# Side-chain swaps in a nanobody against a DUF424 protein

A surface made mostly of β-strands, with greasy side chains mixed among polar ones, sets a binder two jobs. It has to cover the hydrophobic groups while supplying partners for any polar groups it buries. That was the problem posed by this site on a DUF424 domain-containing protein from Nitrososphaerota.

Target sequence: MSYWMKMHRSLTGEVVVAVCDSELLGLRLRVRDGYEVSVSPDFYMGRVVDWEGVKRAMEGATIINLLGNDVVSRAISEGLVCESACIEVGGIKHVQLFR

Starting nanobody: QVQLQESGGGLVQAGDSLRLSCTTSGSNTRFFAMGWFRQAPGEEREFGASIIFDDSTDYADSVKGRFTISRDNAKNTVYLQMNSLKAEDTAVYYCAATRNFLFAGTDGYDYWGQGTQVTVSS

All structures and outcomes here came from computational prediction, and none was confirmed by experiment. Numbering runs sequentially along each chain, without an antibody scheme. Each mutant carried two nanobody swaps and was compared with the baseline, the best design up to that point.

## Phenylalanine 53 to tyrosine, phenylalanine 101 to arginine

Predicted binding was weaker. In CDR2, Phe53 had rested on the target's His8, Ser10 and Val16, while Phe101 in CDR3 met target Phe43 and made a backbone hydrogen bond to Gln96. The mutant could not be placed reliably. Added polarity at either hydrophobic contact may have been costly.

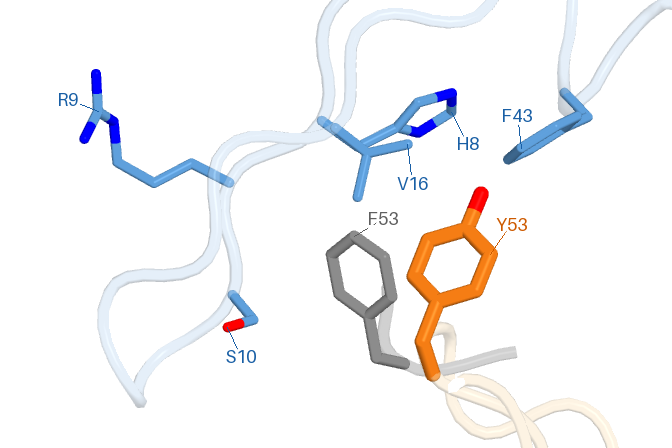
Phenylalanine 53 to tyrosine near target His8, Ser10 and Val16, with the old side chain gray, the new one orange and target residues blue. In every panel, a dashed line is a polar contact in that particular model; some don't hold up in repeat predictions, and the text doesn't count them.

## Aspartate 54 to phenylalanine, asparagine 100 to tyrosine

This pair gave a predicted loss. Asp54 had only grazed the target's His8, but Asn100 hydrogen-bonded to target His94 and lay against Gln96. No dependable complex emerged; a bulky phenol may be unable to reproduce the short amide's hydrogen bond.

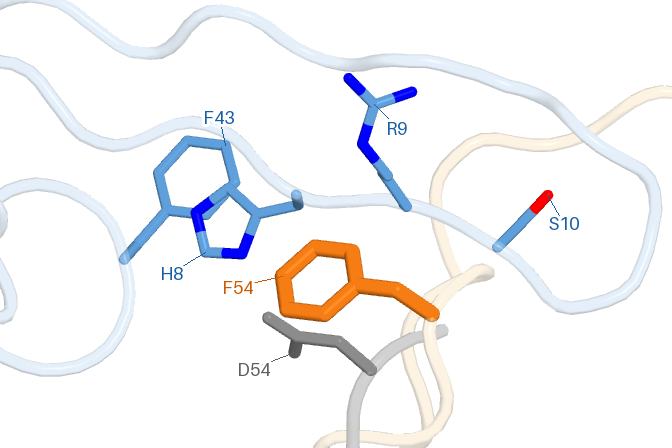
Aspartate 54 to phenylalanine near target His8, Arg9 and Ser10.

## Asparagine 100 to tyrosine, aspartate 107 to glycine

Predicted binding was reduced. Besides replacing the amide that bonded to target His94, this mutant removed the carboxylate that formed a salt bridge with target Arg32. Its placement was uncertain, and either change could have been responsible.

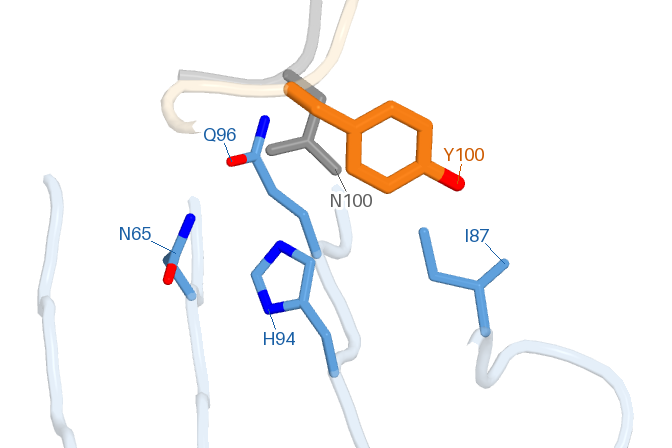
Asparagine 100 to tyrosine near target Asn65, His94 and Gln96.

## Threonine 57 to serine, asparagine 100 to valine

The predicted loss was large, and no clear binding mode remained. Thr57 in CDR2 had no consistent contact, so suspicion fell on position 100. Valine is near asparagine in size, but its side chain cannot hydrogen-bond to the target's His94.

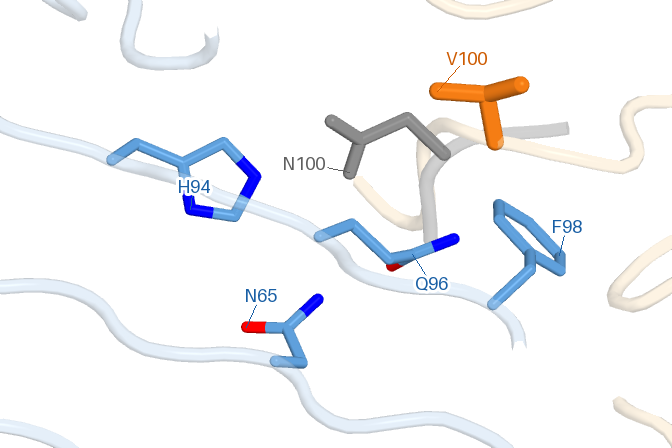
Asparagine 100 to valine near target Asn65, His94 and Gln96.

## Aspartate 54 to asparagine, phenylalanine 103 to isoleucine

Predicted binding was much weaker, with no trustworthy pose. Asp54 had been marginal, whereas Phe103 covered the target's Val37, Ile87 and Val89. Isoleucine is also hydrophobic, but may lack the reach and flat face to span that patch.

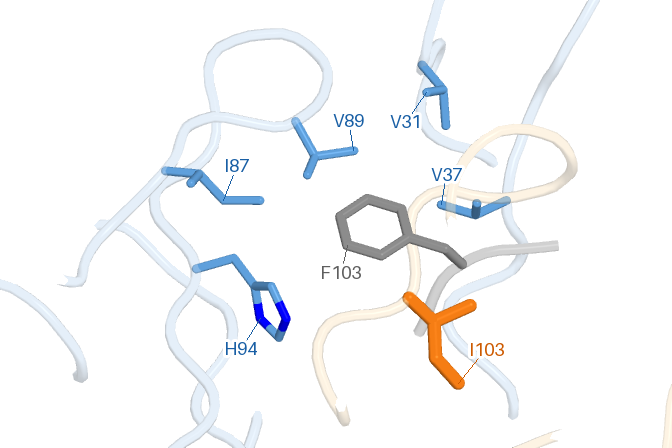
Phenylalanine 103 to isoleucine, overlaid on the baseline pose, near target Val37, Ile87 and Val89.

## Arginine 30 to tyrosine, aspartate 54 to glycine

These swaps were predicted to be harmful. Arg30 in CDR1 had formed a salt bridge with target Glu14, which neutral tyrosine cannot do. Glycine also gave up the light touch on target His8 and may have loosened CDR2. The new contacts could not be resolved.

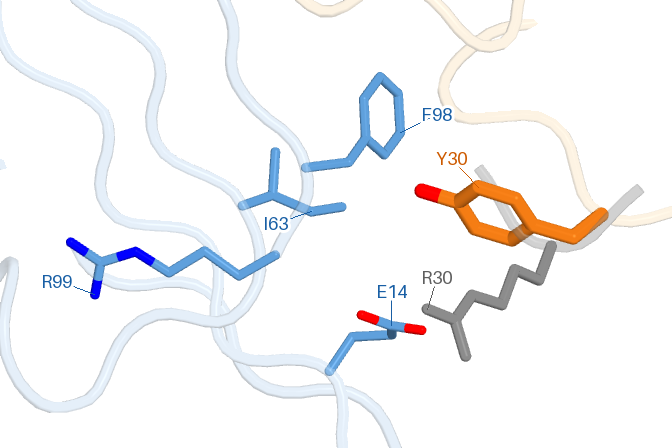
Arginine 30 to tyrosine, overlaid on the baseline pose, near target Glu14, Ile63 and Phe98.

## Phenylalanine 31 to aspartate, leucine 102 to phenylalanine

The mutant showed weaker predicted binding and no settled pose. Phe31 had no regular partner, but Leu102 nestled among the target's Val37, Leu67, Val89 and His94. A rigid ring may have fitted that hollow poorly, though the new CDR1 charge could also have mattered.

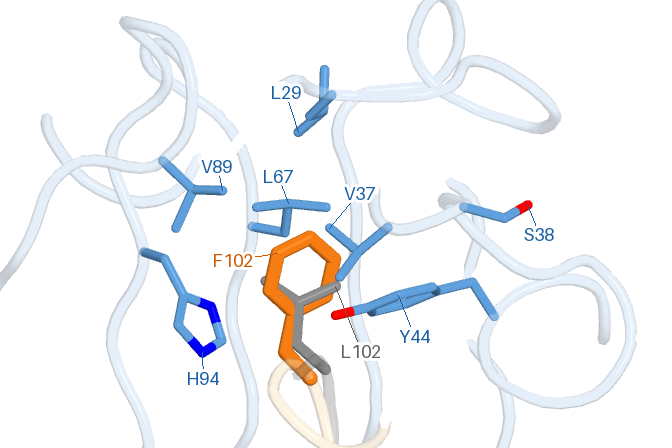
Leucine 102 to phenylalanine near target Val37, Leu67, Val89 and His94.

## Phenylalanine 53 to arginine, serine 56 to valine

Predicted binding fell sharply. Ser56 had made no lasting contact, so the likelier cause was trading the ring that lay on target His8, Ser10 and Val16 for a flexible, charged chain. The mutant's orientation was left in doubt.

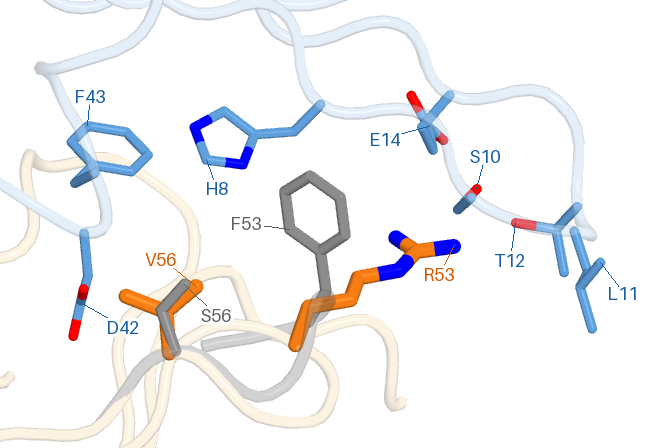
Phenylalanine 53 to arginine and serine 56 to valine, overlaid on the baseline pose, near target His8, Ser10 and Glu14.

## Aspartate 107 to glutamate, tyrosine 109 to alanine

Predicted binding was improved, and both swaps entered the baseline. Asp107 had been paired with the target's Arg32, whereas the longer Glu107 leaned on target Tyr35 instead. That salt bridge was evidently dispensable here. Position 109 had no stable contact before or after, so any effect was probably indirect, and neither swap could be credited alone.

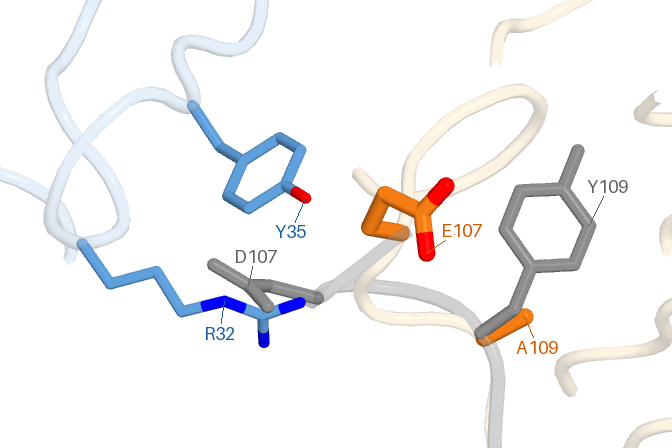
Aspartate 107 to glutamate and tyrosine 109 to alanine, with the old binder overlaid on the new pose, near target Arg32 and Tyr35.

## Isoleucine 52 to glycine, phenylalanine 103 to proline

A large predicted loss followed. In the new baseline, Ile52 touched the target's Phe43, and Phe103 sat on target Val37 and Ile87. Both swaps stripped away hydrophobic surface and could have altered loop shape. No convincing complex was found.

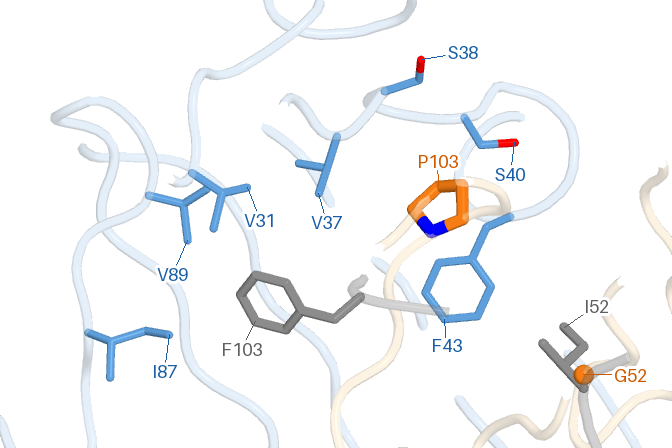
Isoleucine 52 to glycine and phenylalanine 103 to proline, overlaid on the baseline pose, near target Val37, Phe43 and Ile87.

## Isoleucine 52 to valine, phenylalanine 53 to aspartate

Predicted binding was far weaker, without a reliable pose. Valine shortened the side chain facing target Phe43. Aspartate replaced a ring that by then lay on the target's His8, Ser10, Glu14 and Val16, plausibly both losing packing and repelling Glu14.

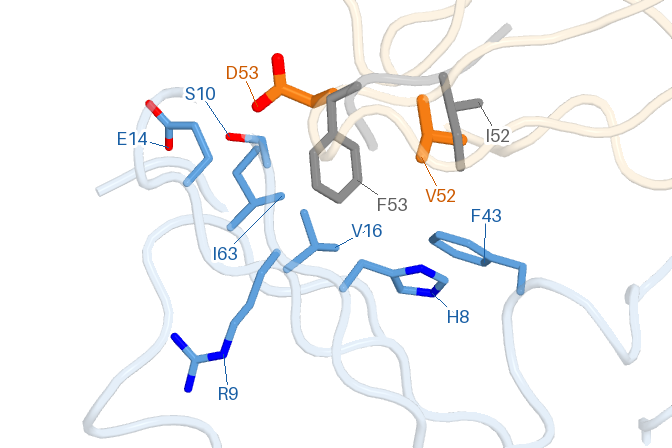
Isoleucine 52 to valine and phenylalanine 53 to aspartate near target His8, Glu14, Val16 and Phe43.

## Phenylalanine 101 to asparagine, phenylalanine 103 to leucine

This combination was predicted to be very harmful. The baseline's Phe101 packed against target Val16, Phe43 and Ile63, a greasy cluster ill suited to a small amide. Phe103's ring on target Val37 and Ile87 went too, and the mutant could not be positioned with confidence.

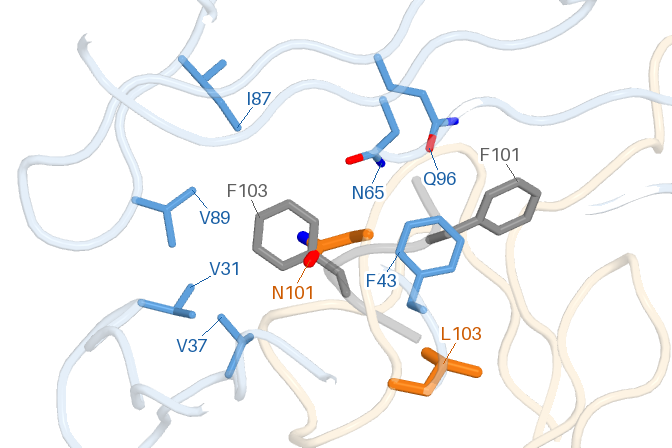
Phenylalanine 101 to asparagine and phenylalanine 103 to leucine, overlaid on the baseline pose, near target Val37, Phe43 and Ile87.

## Leucine 102 to phenylalanine, phenylalanine 103 to tyrosine

Predicted binding was reduced. Phe102 kept the target's Val37 and His94 but lost Leu67 and Val89, while Tyr103 held no consistent contact, suggesting that the larger pair did not seat properly.

The whole nanobody shifted. Its Arg30 gained packing on target Phe98 and a hydrogen bond to the backbone of target Arg99, and its Phe32 reached target Phe43. Meanwhile, its Phe31 left target Glu14 and Ile63, and its Asp54 lost a hydrogen bond to target His8.

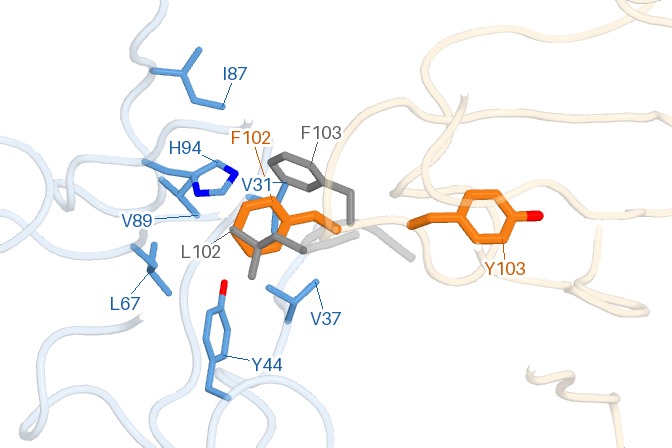
Leucine 102 to phenylalanine and phenylalanine 103 to tyrosine near target Val37, Leu67, Ile87 and Val89.

## Phenylalanine 103 to leucine, glycine 108 to phenylalanine

The result was a predicted loss. Leu103 did not maintain the ring's contacts with target Val37 and Ile87, probably for lack of reach. Phe108, replacing a glycine with no regular partner, merely brushed target Arg32. The nanobody's Asp54 also lost its hydrogen bond to target His8.

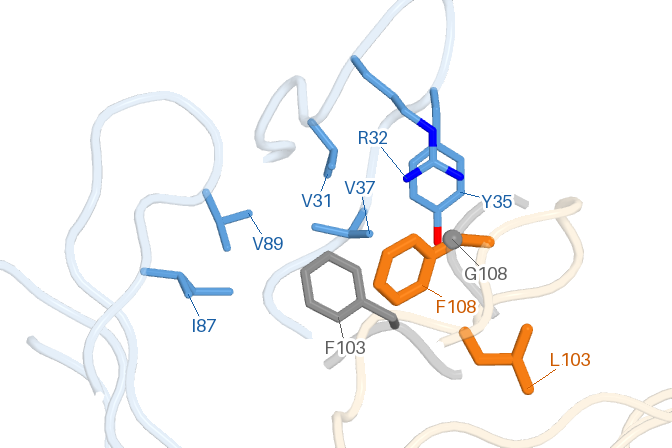
Phenylalanine 103 to leucine and glycine 108 to phenylalanine near target Arg32, Val37 and Ile87.

## Leucine 102 to isoleucine, phenylalanine 103 to threonine

Predicted binding was greatly reduced, leaving no credible pose. These neighbors had together covered the target's Val37, Leu67, Ile87, Val89 and His94. Isoleucine branches closer to the backbone than leucine, and threonine is small and polar, so the pair probably filled that surface poorly.

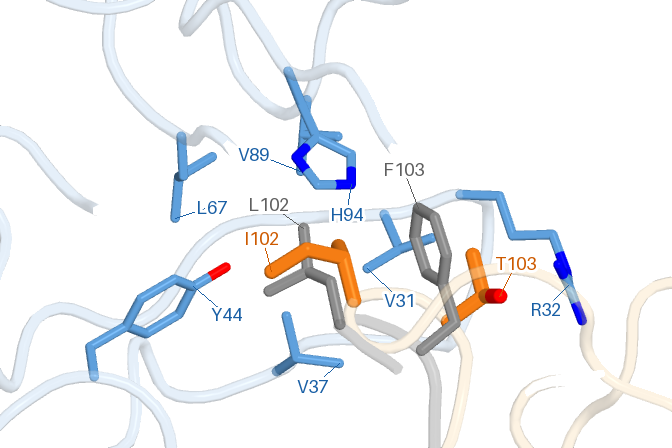
Leucine 102 to isoleucine and phenylalanine 103 to threonine near target Val37, Leu67, Val89 and His94.

## Arginine 30 to glycine, glutamate 107 to tryptophan

The mutant suffered a steep predicted loss. Glycine erased Arg30's packing and salt bridge with target Glu14, and a bulky indole replaced the glutamate resting on target Tyr35. With the pose uncertain, lost charge pairing and possible crowding could not be told apart.

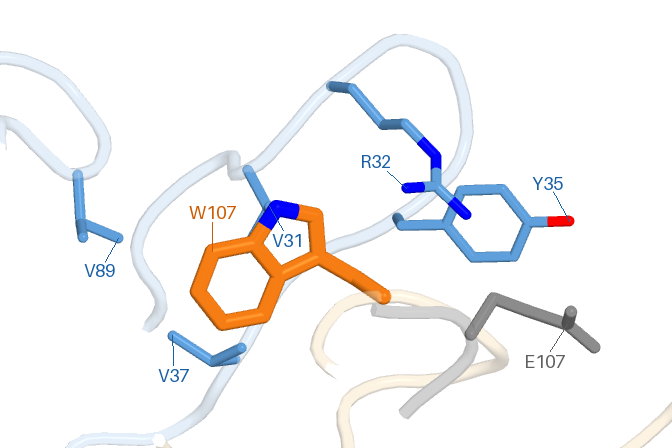
Glutamate 107 to tryptophan, overlaid on the baseline pose, near target Val31, Arg32 and Tyr35.

## Isoleucine 52 to asparagine, asparagine 100 to tyrosine

Predicted binding was much weaker, and the complex was poorly defined. A polar amide replaced the hydrocarbon touching target Phe43, while the amide bonded to target His94 gave way to a ring. Both positions plausibly received the opposite of what suited them.

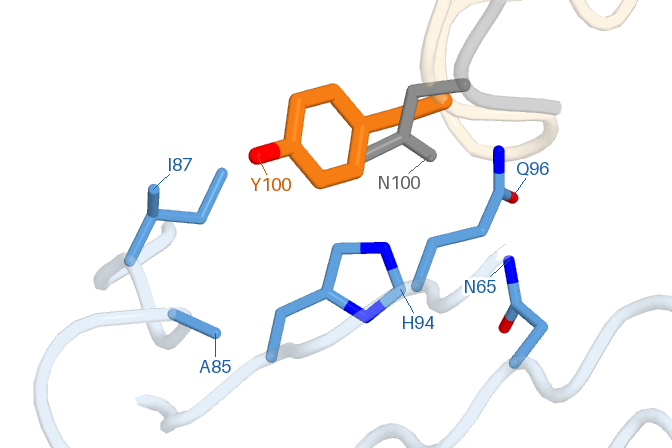
Asparagine 100 to tyrosine near target Asn65, His94 and Gln96.

## Arginine 99 to valine, glycine 108 to leucine

Predicted binding was much stronger, and both swaps were kept. Val99 gave up arginine's packing on target Phe98 but preserved the backbone hydrogen bond to target Gln96. Leu108 settled on the target's Val31 and Tyr35, where glycine had offered no side chain. Elsewhere, the nanobody's Phe31 reached target Thr62, its Phe53 reached target Val15, and its Asn100 added a hydrogen bond to target Asn65. The extra hydrophobic coverage may explain the gain, although strand-favoring valine could also have steadied CDR3.

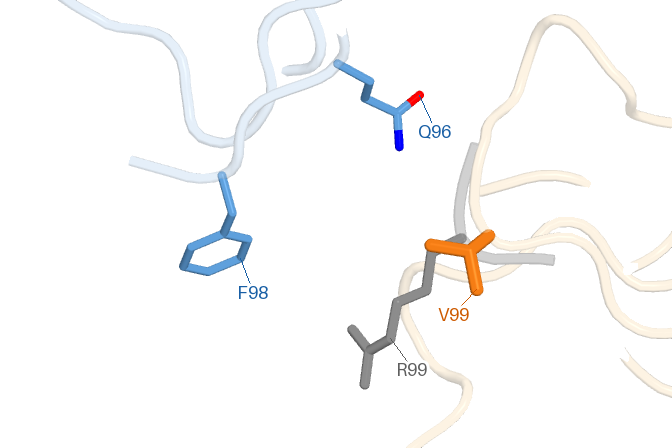
Arginine 99 to valine near target Gln96 and Phe98.

## The resulting nanobody

That last mutant was the best overall, carrying Val99, Glu107, Leu108 and Ala109. Its predicted binding was far stronger than the starting design's, though the modelled interface was only moderately confident.

Final sequence: QVQLQESGGGLVQAGDSLRLSCTTSGSNTRFFAMGWFRQAPGEEREFGASIIFDDSTDYADSVKGRFTISRDNAKNTVYLQMNSLKAEDTAVYYCAATVNFLFAGTELADYWGQGTQVTVSS

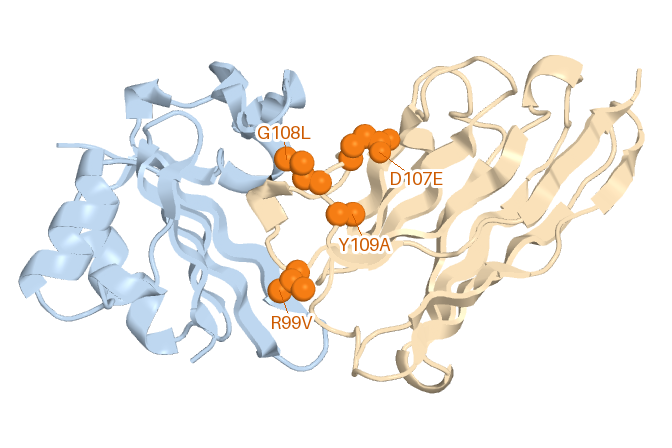
The whole final complex, with the target pale blue, the nanobody pale orange and side chains that differ from the start as orange spheres.

## What this target wants from a binder

Because the swaps came in pairs, preferences at single positions remain inferences. The predictions favored a hydrophobic CDR3 core: Phe101 against target Val16, Phe43 and Ile63; Leu102 among target Val37, Leu67, Val89 and His94; and Phe103 on target Val37 and Ile87. Beside it, they favored a small amide at 100 for target Asn65 and His94, and backbone hydrogen bonds from 99 and 101 to target Gln96.

Around that core, the favored design used Phe53 across the target's His8 to Val16 region, hydrophobic Ile52 and Phe31, and positively charged Arg30 opposite target Glu14. Leu108 and Glu107 extended coverage to target Tyr35, with the leucine also reaching Val31.

The predictions argued against polar or charged replacements at 52, 53 and 101, removing the charge at 30 or the amide at 100, and reshaping 102 or 103, even with similar hydrophobic residues. They favored keeping that core intact and adding packing at its edge.